# A nanobody against a putative pterin-4-alpha-carbinolamine dehydratase

Target sequence: MAKLEESEILSALKEKIKGWEHTGDEIKKVYNFKDFNASIKFVNNLAGIAESMSHHPDIKIQYNKVTLNLSTHDEGGITSKDIKLAQKADEISS

Starting nanobody: DVQLVESGGGLVQPGGSLRLSCAASESIFSDNLMAWYRQGPGEQRELVAVILIDGIGYYADSVKGRFTISRDNAKNMVYLLMSNLRPEDTAVYYCNRFGGSPWGQGTQVTVSS

Predicted structure:
């Protein structure tokens, strides 16, 4: 799995993963939920998806906010796996 | 009452199909993600599929396109439809809530000509 070029990342942010931002070697999004229970439900669903992909995000939970940071450590940047996981996170967040 | 009963395994030829079933107690099943795992001889148990409460399934790359996970929330049942089976799919298959324990006895799937 090869590291994505900057143009590929920008294209994905525009076309596939709206609301995500590129920061350093990662992509990041903050999700806002109704309450803590909704945050935990999102994280539990996300955990199942991440495990099925063998690709895991950094997750921060602050009550009704969930922050995800995605990167591919072994590649030192962002790969298509990060984009795919971000898409799935957006799908289950609504 | 923590009960998991897997069934539907058997001997099948490569390219064949099998449908696995899992009966779970309500305490395991209700409001939980459910999953199928498998363990080959001398291997660690690995996740093959997970299904969200709303019925959307997610799959390991090794089985994507060939396996379909489903659930019946009214009956506390989880299913795994396996198609185009390969010898590499030979394993004991287990169901559980995602991240859960303890485990059932599993059901053996053997793919051999």
């Amino acid at each position: 799995m090869a590291k994505l070029e900057e143009s590929e990342i920008l294209s994905a942010l525009k076309e596939k993963i709206k609301g995500w931002e590129h920061t350093g070697d990662e992509i990041k999004k903050v999700y806002n939920f109704k309450d803590f229970n909704a945050s935990i439900k999102f994280v539990n669903n996300l955990a199942g998806i991440a495990e099925s992909m063998s690709h895991h995000p950094d997750i921060k939970i602050q009550y009704n906010k969930v922050t995800l940071n995605l990167s591919t450590h072994d590649e030192g940047g962002i790969t298509s796996k990060d984009i795919k996981l971000a898409q799935k996170a957006d799908e289950i967040s609504s | 009452d923590v009960q998991l009963v897997e069934s539907g395994g058997g001997l099948v030829q490569p390219g064949g199909s099998l449908r696995l079933s899992c009966a779970a107690s309500e305490s395991i099943f209700s409001d939980n993600l459910m999953a199928w795992y498998r363990q080959g001889p001398g291997e660690q148990r690995e996740l093959v599929a997970v299904i969200l409460i709303d019925g959307i399934g997610y799959y390991a790359d090794s089985v994507k396109g060939r396996f379909t996970i489903s659930r019946d929330n009214a009956k506390n049942m989880v299913y795994l439809l396996m198609s185009n089976l390969r010898p590499e799919d030979t394993a004991v298959y287990y169901c559980n809530r995602f991240g859960g324990s303890p485990w059932g006895q599993g059901t053996q799937v053997t793919v051999s000509s």

The target is a putative pterin-4-alpha-carbinolamine dehydratase from the Terrabacteria group. The site is a helical surface spanning its residues Lys41 to Met53 and Lys81 to Ile92. All structures and binding effects here are computed, and none has been tested experimentally.

Numbering is sequential along each chain, with no antibody scheme. Each step mutates the incumbent, the best nanobody so far, and is compared with it. The starting design has no reliable modeled pose.

## The helix face around Asn45 and Gly48

Step 1 combines Leu33Met in CDR1 with Gly57Asp and Tyr59His in CDR2, and ranks better than the start. A defined pose emerges, with Met33 lying against the target's Asn45 and Gly48. The backbone of Asp57 hydrogen-bonds to target Lys88, while His59 only grazes target Ser52. The gain cannot be assigned to any one mutation, and all three carry forward.

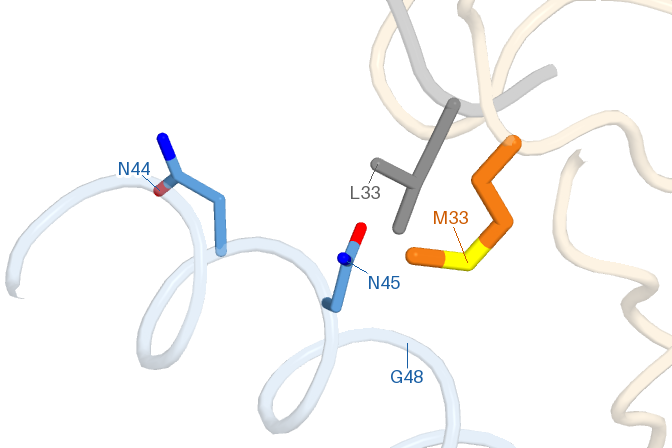
Leu33Met beside target Asn44, Asn45 and Gly48, with the old side chain gray, the new one orange and target residues blue. The close-ups each come from a single predicted structure, whose polar contacts are dashed; the text goes by what most predictions agree on, which may be fewer bonds.

In step 2, Phe98Ile in CDR3 is predicted to diminish binding sharply. Phe98 rests on the target's Ala47, Gly48 and Glu51, whereas the isoleucine variant has no dependable pose. Alanine and glycine leave a shallow patch on a helix, which a flat ring probably covers better than a branched chain. Phe98 stays.

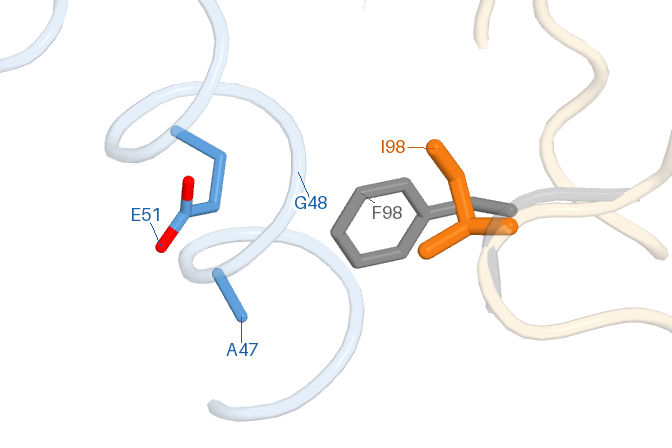
Phe98Ile, overlaid on the incumbent's pose, with target Ala47, Gly48 and Glu51.

Step 3, Leu52Thr in CDR2, is computed to be favorable. Leucine touches the target's Asn45 and Ile92; threonine keeps only Asn45, but the binder's Met33 now also reaches target Ile49. A smaller, more polar residue may suit the asparagine and let Met33 settle closer. This design becomes the incumbent.

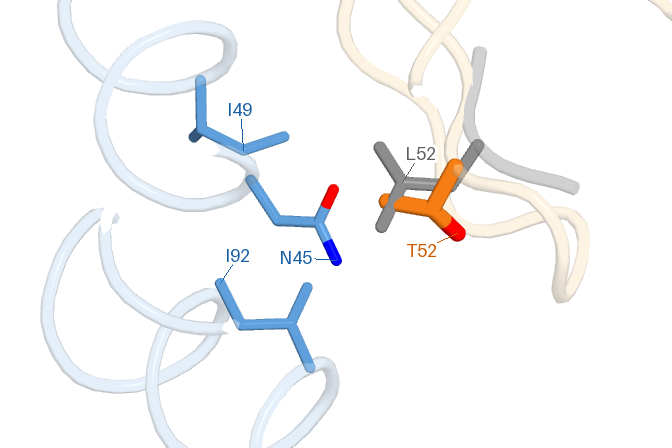
Leu52Thr with target Asn45, Ile49 and Ile92.

Phe98His, in step 4, ranks far worse. The pose becomes uncertain, leaving no clear replacement for phenylalanine's packing on target Ala47, Gly48 and Glu51. Histidine is flat and aromatic too, but perhaps too small and polar for this patch. The mutation is dropped.

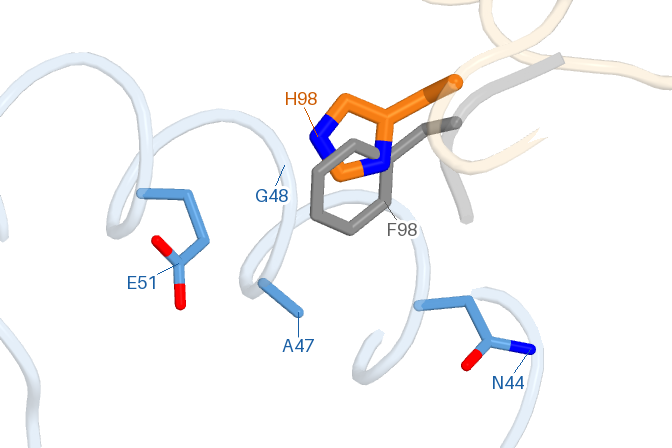
Phe98His with target Asn44, Ala47, Gly48 and Glu51.

Step 5 joins Asp31Asn in CDR1 with two reversions, Met33Leu and Thr52Leu, and is computed to be strongly unfavorable. In the incumbent, Asp31 just brushes target Lys41, Met33 covers target Asn45, Gly48 and Ile49, and Thr52 meets that same asparagine. The variant has no settled pose. Leu52 supported a pose in step 1, so it is unlikely to be the whole cause, but the effects cannot be separated. None is kept.

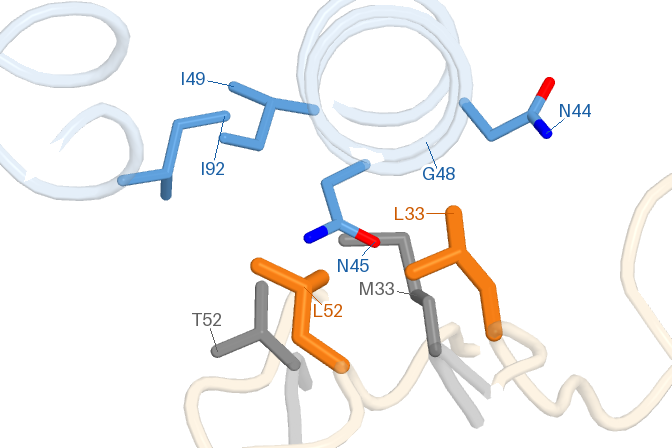
Met33Leu and Thr52Leu with target Asn44, Asn45, Gly48, Ile49 and Ile92.

## CDR2 between Lys41 and Ile92

Step 6 introduces Ile56Pro, which is predicted to diminish binding greatly. Ile56 packs against the target's Glu91 and Ile92, and with proline no convincing pose remains. Proline offers less hydrophobic reach and restricts the backbone, so either lost packing or a reshaped loop could be responsible. Isoleucine is retained.

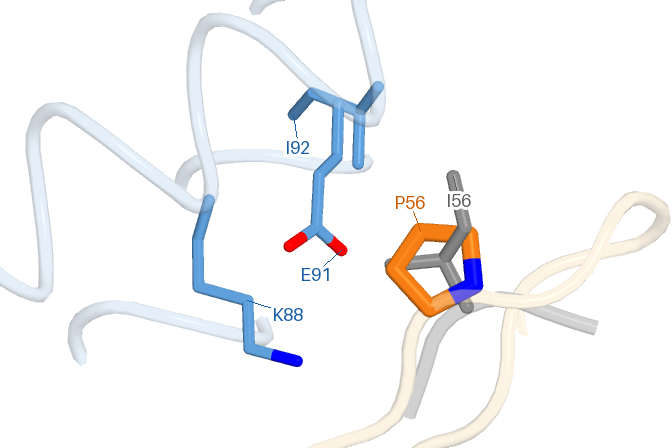
Ile56Pro, overlaid on the incumbent's pose, with target Lys88, Glu91 and Ile92.

With Ile53Gln, step 7 ranks better. The isoleucine makes no consistent contact with the target, while glutamine comes lightly against target Lys41, and the binder's Val50 gains contact with target Ser52. An amide is plausibly a better neighbor for lysine than an unused hydrophobic group, although so light a touch only partly explains the gain. Gln53 joins the incumbent.

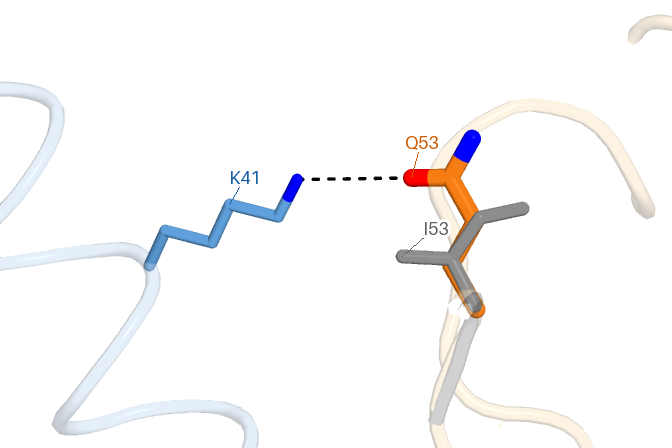
Ile53Gln with target Lys41.

The mutation in step 8, Thr52Gln, is computed to be highly unfavorable. Threonine sits against target Asn45, but the glutamine variant cannot be placed with confidence. Polarity alone therefore seems not to explain threonine's advantage over leucine; its compactness probably matters as well. Thr52 remains.

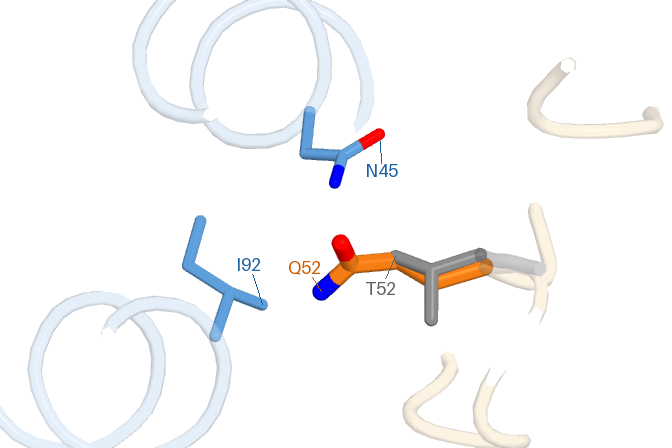
Thr52Gln, overlaid on the incumbent's pose, with target Asn45 and Ile92.

## Contacts with Asn45 and Lys88

Step 9 tries Met33Gln and ranks worse. Glutamine hydrogen-bonds to the backbone of the target's Asn44 and Asn45, but gives up methionine's packing on Asn45, Gly48 and Ile49. The side chains are similar in length, which suggests that nonpolar coverage is worth more here than hydrogen bonds that must displace water. Met33 is kept.

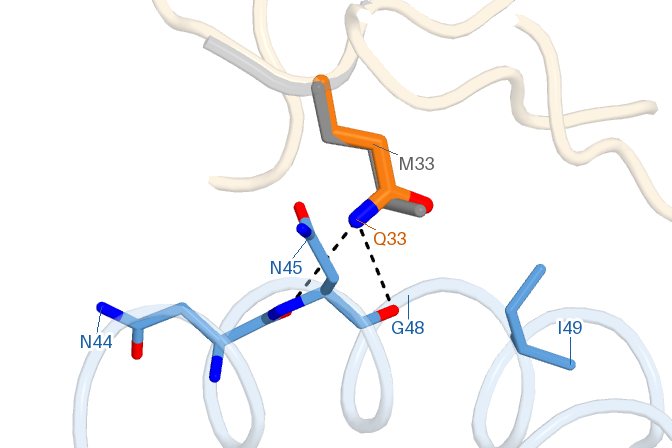
Met33Gln with target Asn44, Asn45, Gly48 and Ile49.

Together, Met33Thr, Asp57Val and Phe98Arg in step 10 are predicted to diminish binding severely. They replace both residues that cover target Gly48, along with the one bonded to target Lys88, and no reliable pose survives. A shorter side chain at 33, a lost negative charge at 57 and a lost ring at 98 could each contribute. The incumbent is unchanged.

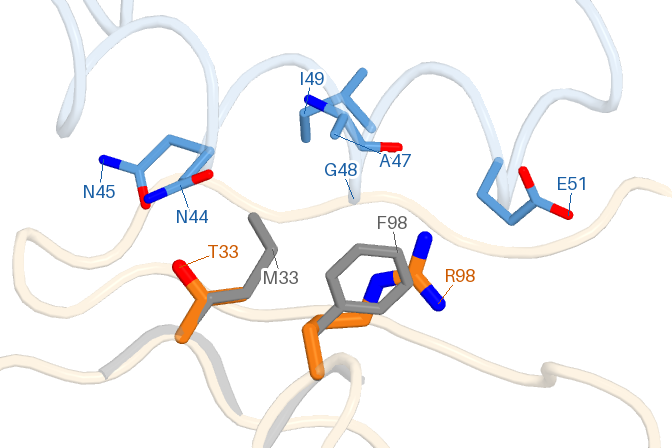
Phe98Arg and Met33Thr, overlaid on the incumbent's pose, with target Asn44, Asn45, Ala47, Gly48, Ile49 and Glu51.

Step 11 makes Asp57Gln alone, and the result ranks far worse. The modeled pose becomes unreliable. Aspartate's hydrogen bond to target Lys88 uses the binder's backbone, which glutamine also has, so that contact does not explain the loss. The negative charge near the lysine, or aspartate's influence on loop shape, may be what counts. Asp57 stays.

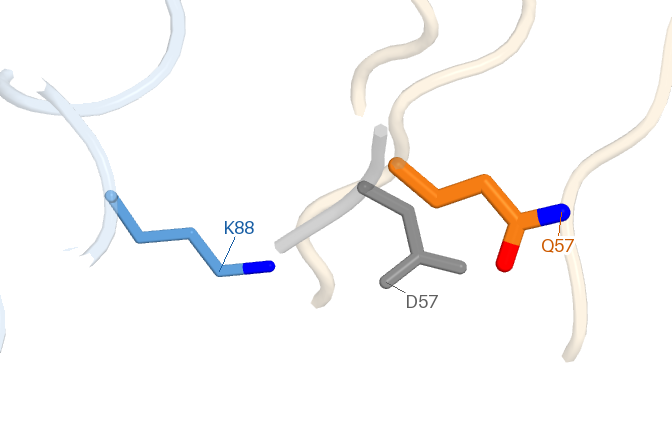
Asp57Gln with target Lys88.

## The surface from Ala47 to Met53

In step 12, Tyr58Leu in CDR2 is computed to be unfavorable. Tyrosine lies against the target's Ile49, Ser52, Met53 and Lys84, and leucine keeps all but Lys84. The backbones of binder Leu58 and Ala60 also form hydrogen bonds to target Ser52. These apparently fail to offset the loss of the ring, its hydroxyl or the lysine contact, and the mutation is set aside.

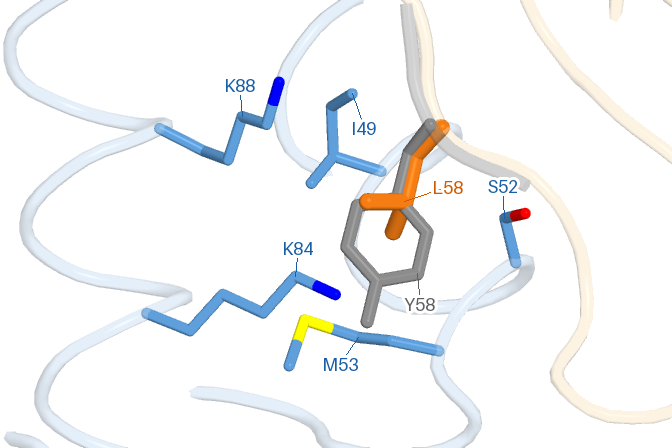
Tyr58Leu with target Ile49, Ser52, Met53, Lys84 and Lys88.

Phe98Trp, in step 13, ranks about level with the incumbent. Tryptophan preserves the packing on target Ala47, Gly48 and Glu51 and adds a hydrogen bond to the backbone of target Asn44. Set beside isoleucine and histidine, this suggests that the patch needs a broad, mostly nonpolar ring. The extra bond brings no evident advantage, so Phe98 carries forward.

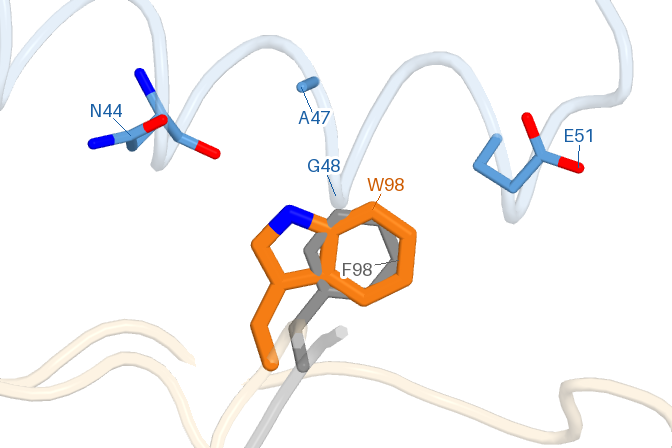
Phe98Trp with target Asn44, Ala47, Gly48 and Glu51.

Step 14, Tyr58Trp, is predicted to diminish binding steeply. Where tyrosine fits against target Ile49, Ser52, Met53 and Lys84, tryptophan leaves the complex without a trustworthy pose. Its fused rings may be too bulky for this space, and it also lacks the hydroxyl. The incumbent stands.

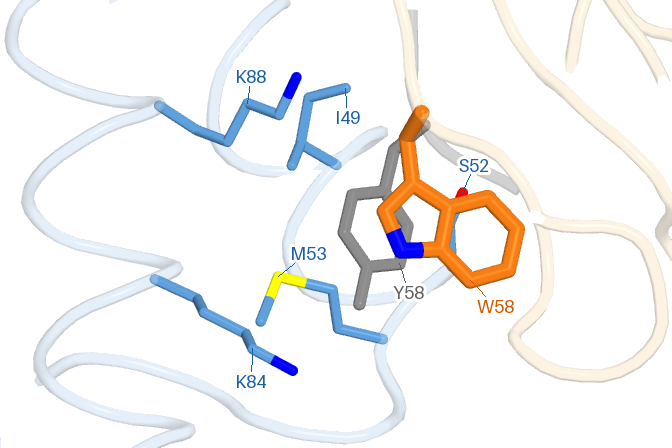
Tyr58Trp with target Ile49, Ser52, Met53, Lys84 and Lys88.

Step 15 combines Thr52Val, Asp57Ser and Phe98Tyr, and ranks far worse. With the pose unresolved, the incumbent's contacts to target Asn45, Lys88 and the patch around Gly48 can no longer be traced. Each change looks conservative, but together they remove a hydroxyl at 52, remove the charge at 57 and add a hydroxyl at 98. Step 11 makes position 57 a suspect without clearing the others. All are discarded.

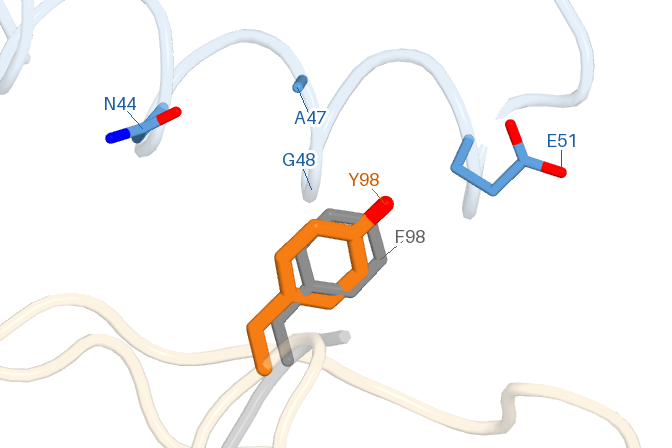
Phe98Tyr with target Asn44, Ala47, Gly48 and Glu51.

Tyr58Ser, in step 16, is predicted to boost binding. Serine still touches target Ile49 and now hydrogen-bonds to target Ser52, while the contacts with target Met53 and Lys84 disappear. The binder's Val50 also loses its contact with target Ser52. Smaller size alone is not the explanation, since leucine ranks below tyrosine. More likely, serine places a hydroxyl well without crowding the site. The mutation is kept.

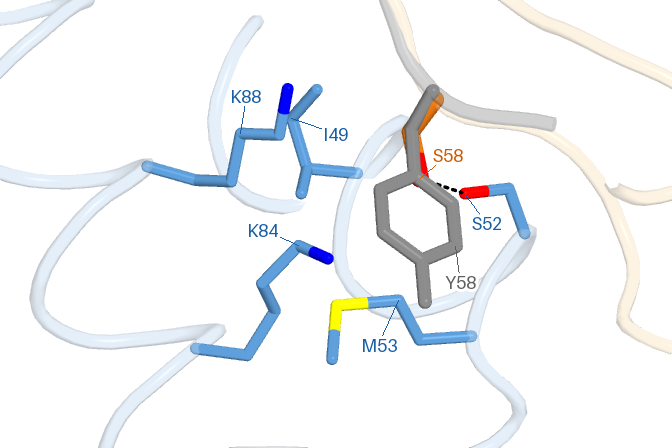
Tyr58Ser with target Ile49, Ser52, Met53, Lys84 and Lys88.

## The whole interface

The design from step 16 is the best overall and ranks far better than the start, with a confidently predicted interface. It carries Leu33Met, Leu52Thr, Ile53Gln, Gly57Asp, Tyr58Ser and Tyr59His.

Final nanobody: DVQLVESGGGLVQPGGSLRLSCAASESIFSDNMMAWYRQGPGEQRELVAVITQDGIDSHADSVKGRFTISRDNAKNMVYLLMSNLRPEDTAVYYCNRFGGSPWGQGTQVTVSS

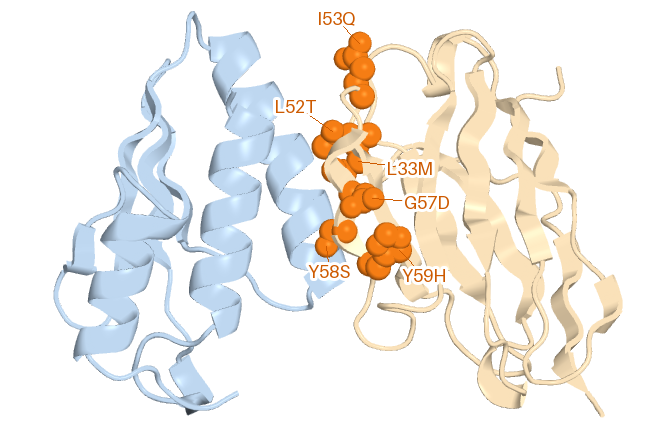
The final complex, with the target pale blue, the binder pale orange and side chains that differ from the start as orange spheres.

The predictions favor nonpolar coverage of the helix around target Gly48. That means methionine at binder position 33, over target Asn45, Gly48 and Ile49, and phenylalanine or tryptophan at 98, over target Ala47, Gly48 and Glu51. Ile56 adds packing on target Glu91 and Ile92. In the final model, Val50 also rests on target Gly48 and Ile49, and framework Leu47 on target Glu51 and Ser52, though neither is varied.

Around this packing, the predictions favor polar residues: compact Thr52 against target Asn45, Ser58 bonded to target Ser52, and partners for the target's lysines. In the final model, Gln53 hydrogen-bonds to Lys41, Asp57 forms a salt bridge as well as its backbone bond with Lys88, and framework Asp61 pairs with Lys81. His59 is never tested alone, so its value is unknown.

The substitutions to avoid, by these predictions, are glutamine at binder positions 33, 52 or 57, proline at 56, leucine or tryptophan at 58, and isoleucine or histidine at 98. An added hydrogen bond does not by itself earn a better rank, particularly when it replaces packing on the helix around Gly48.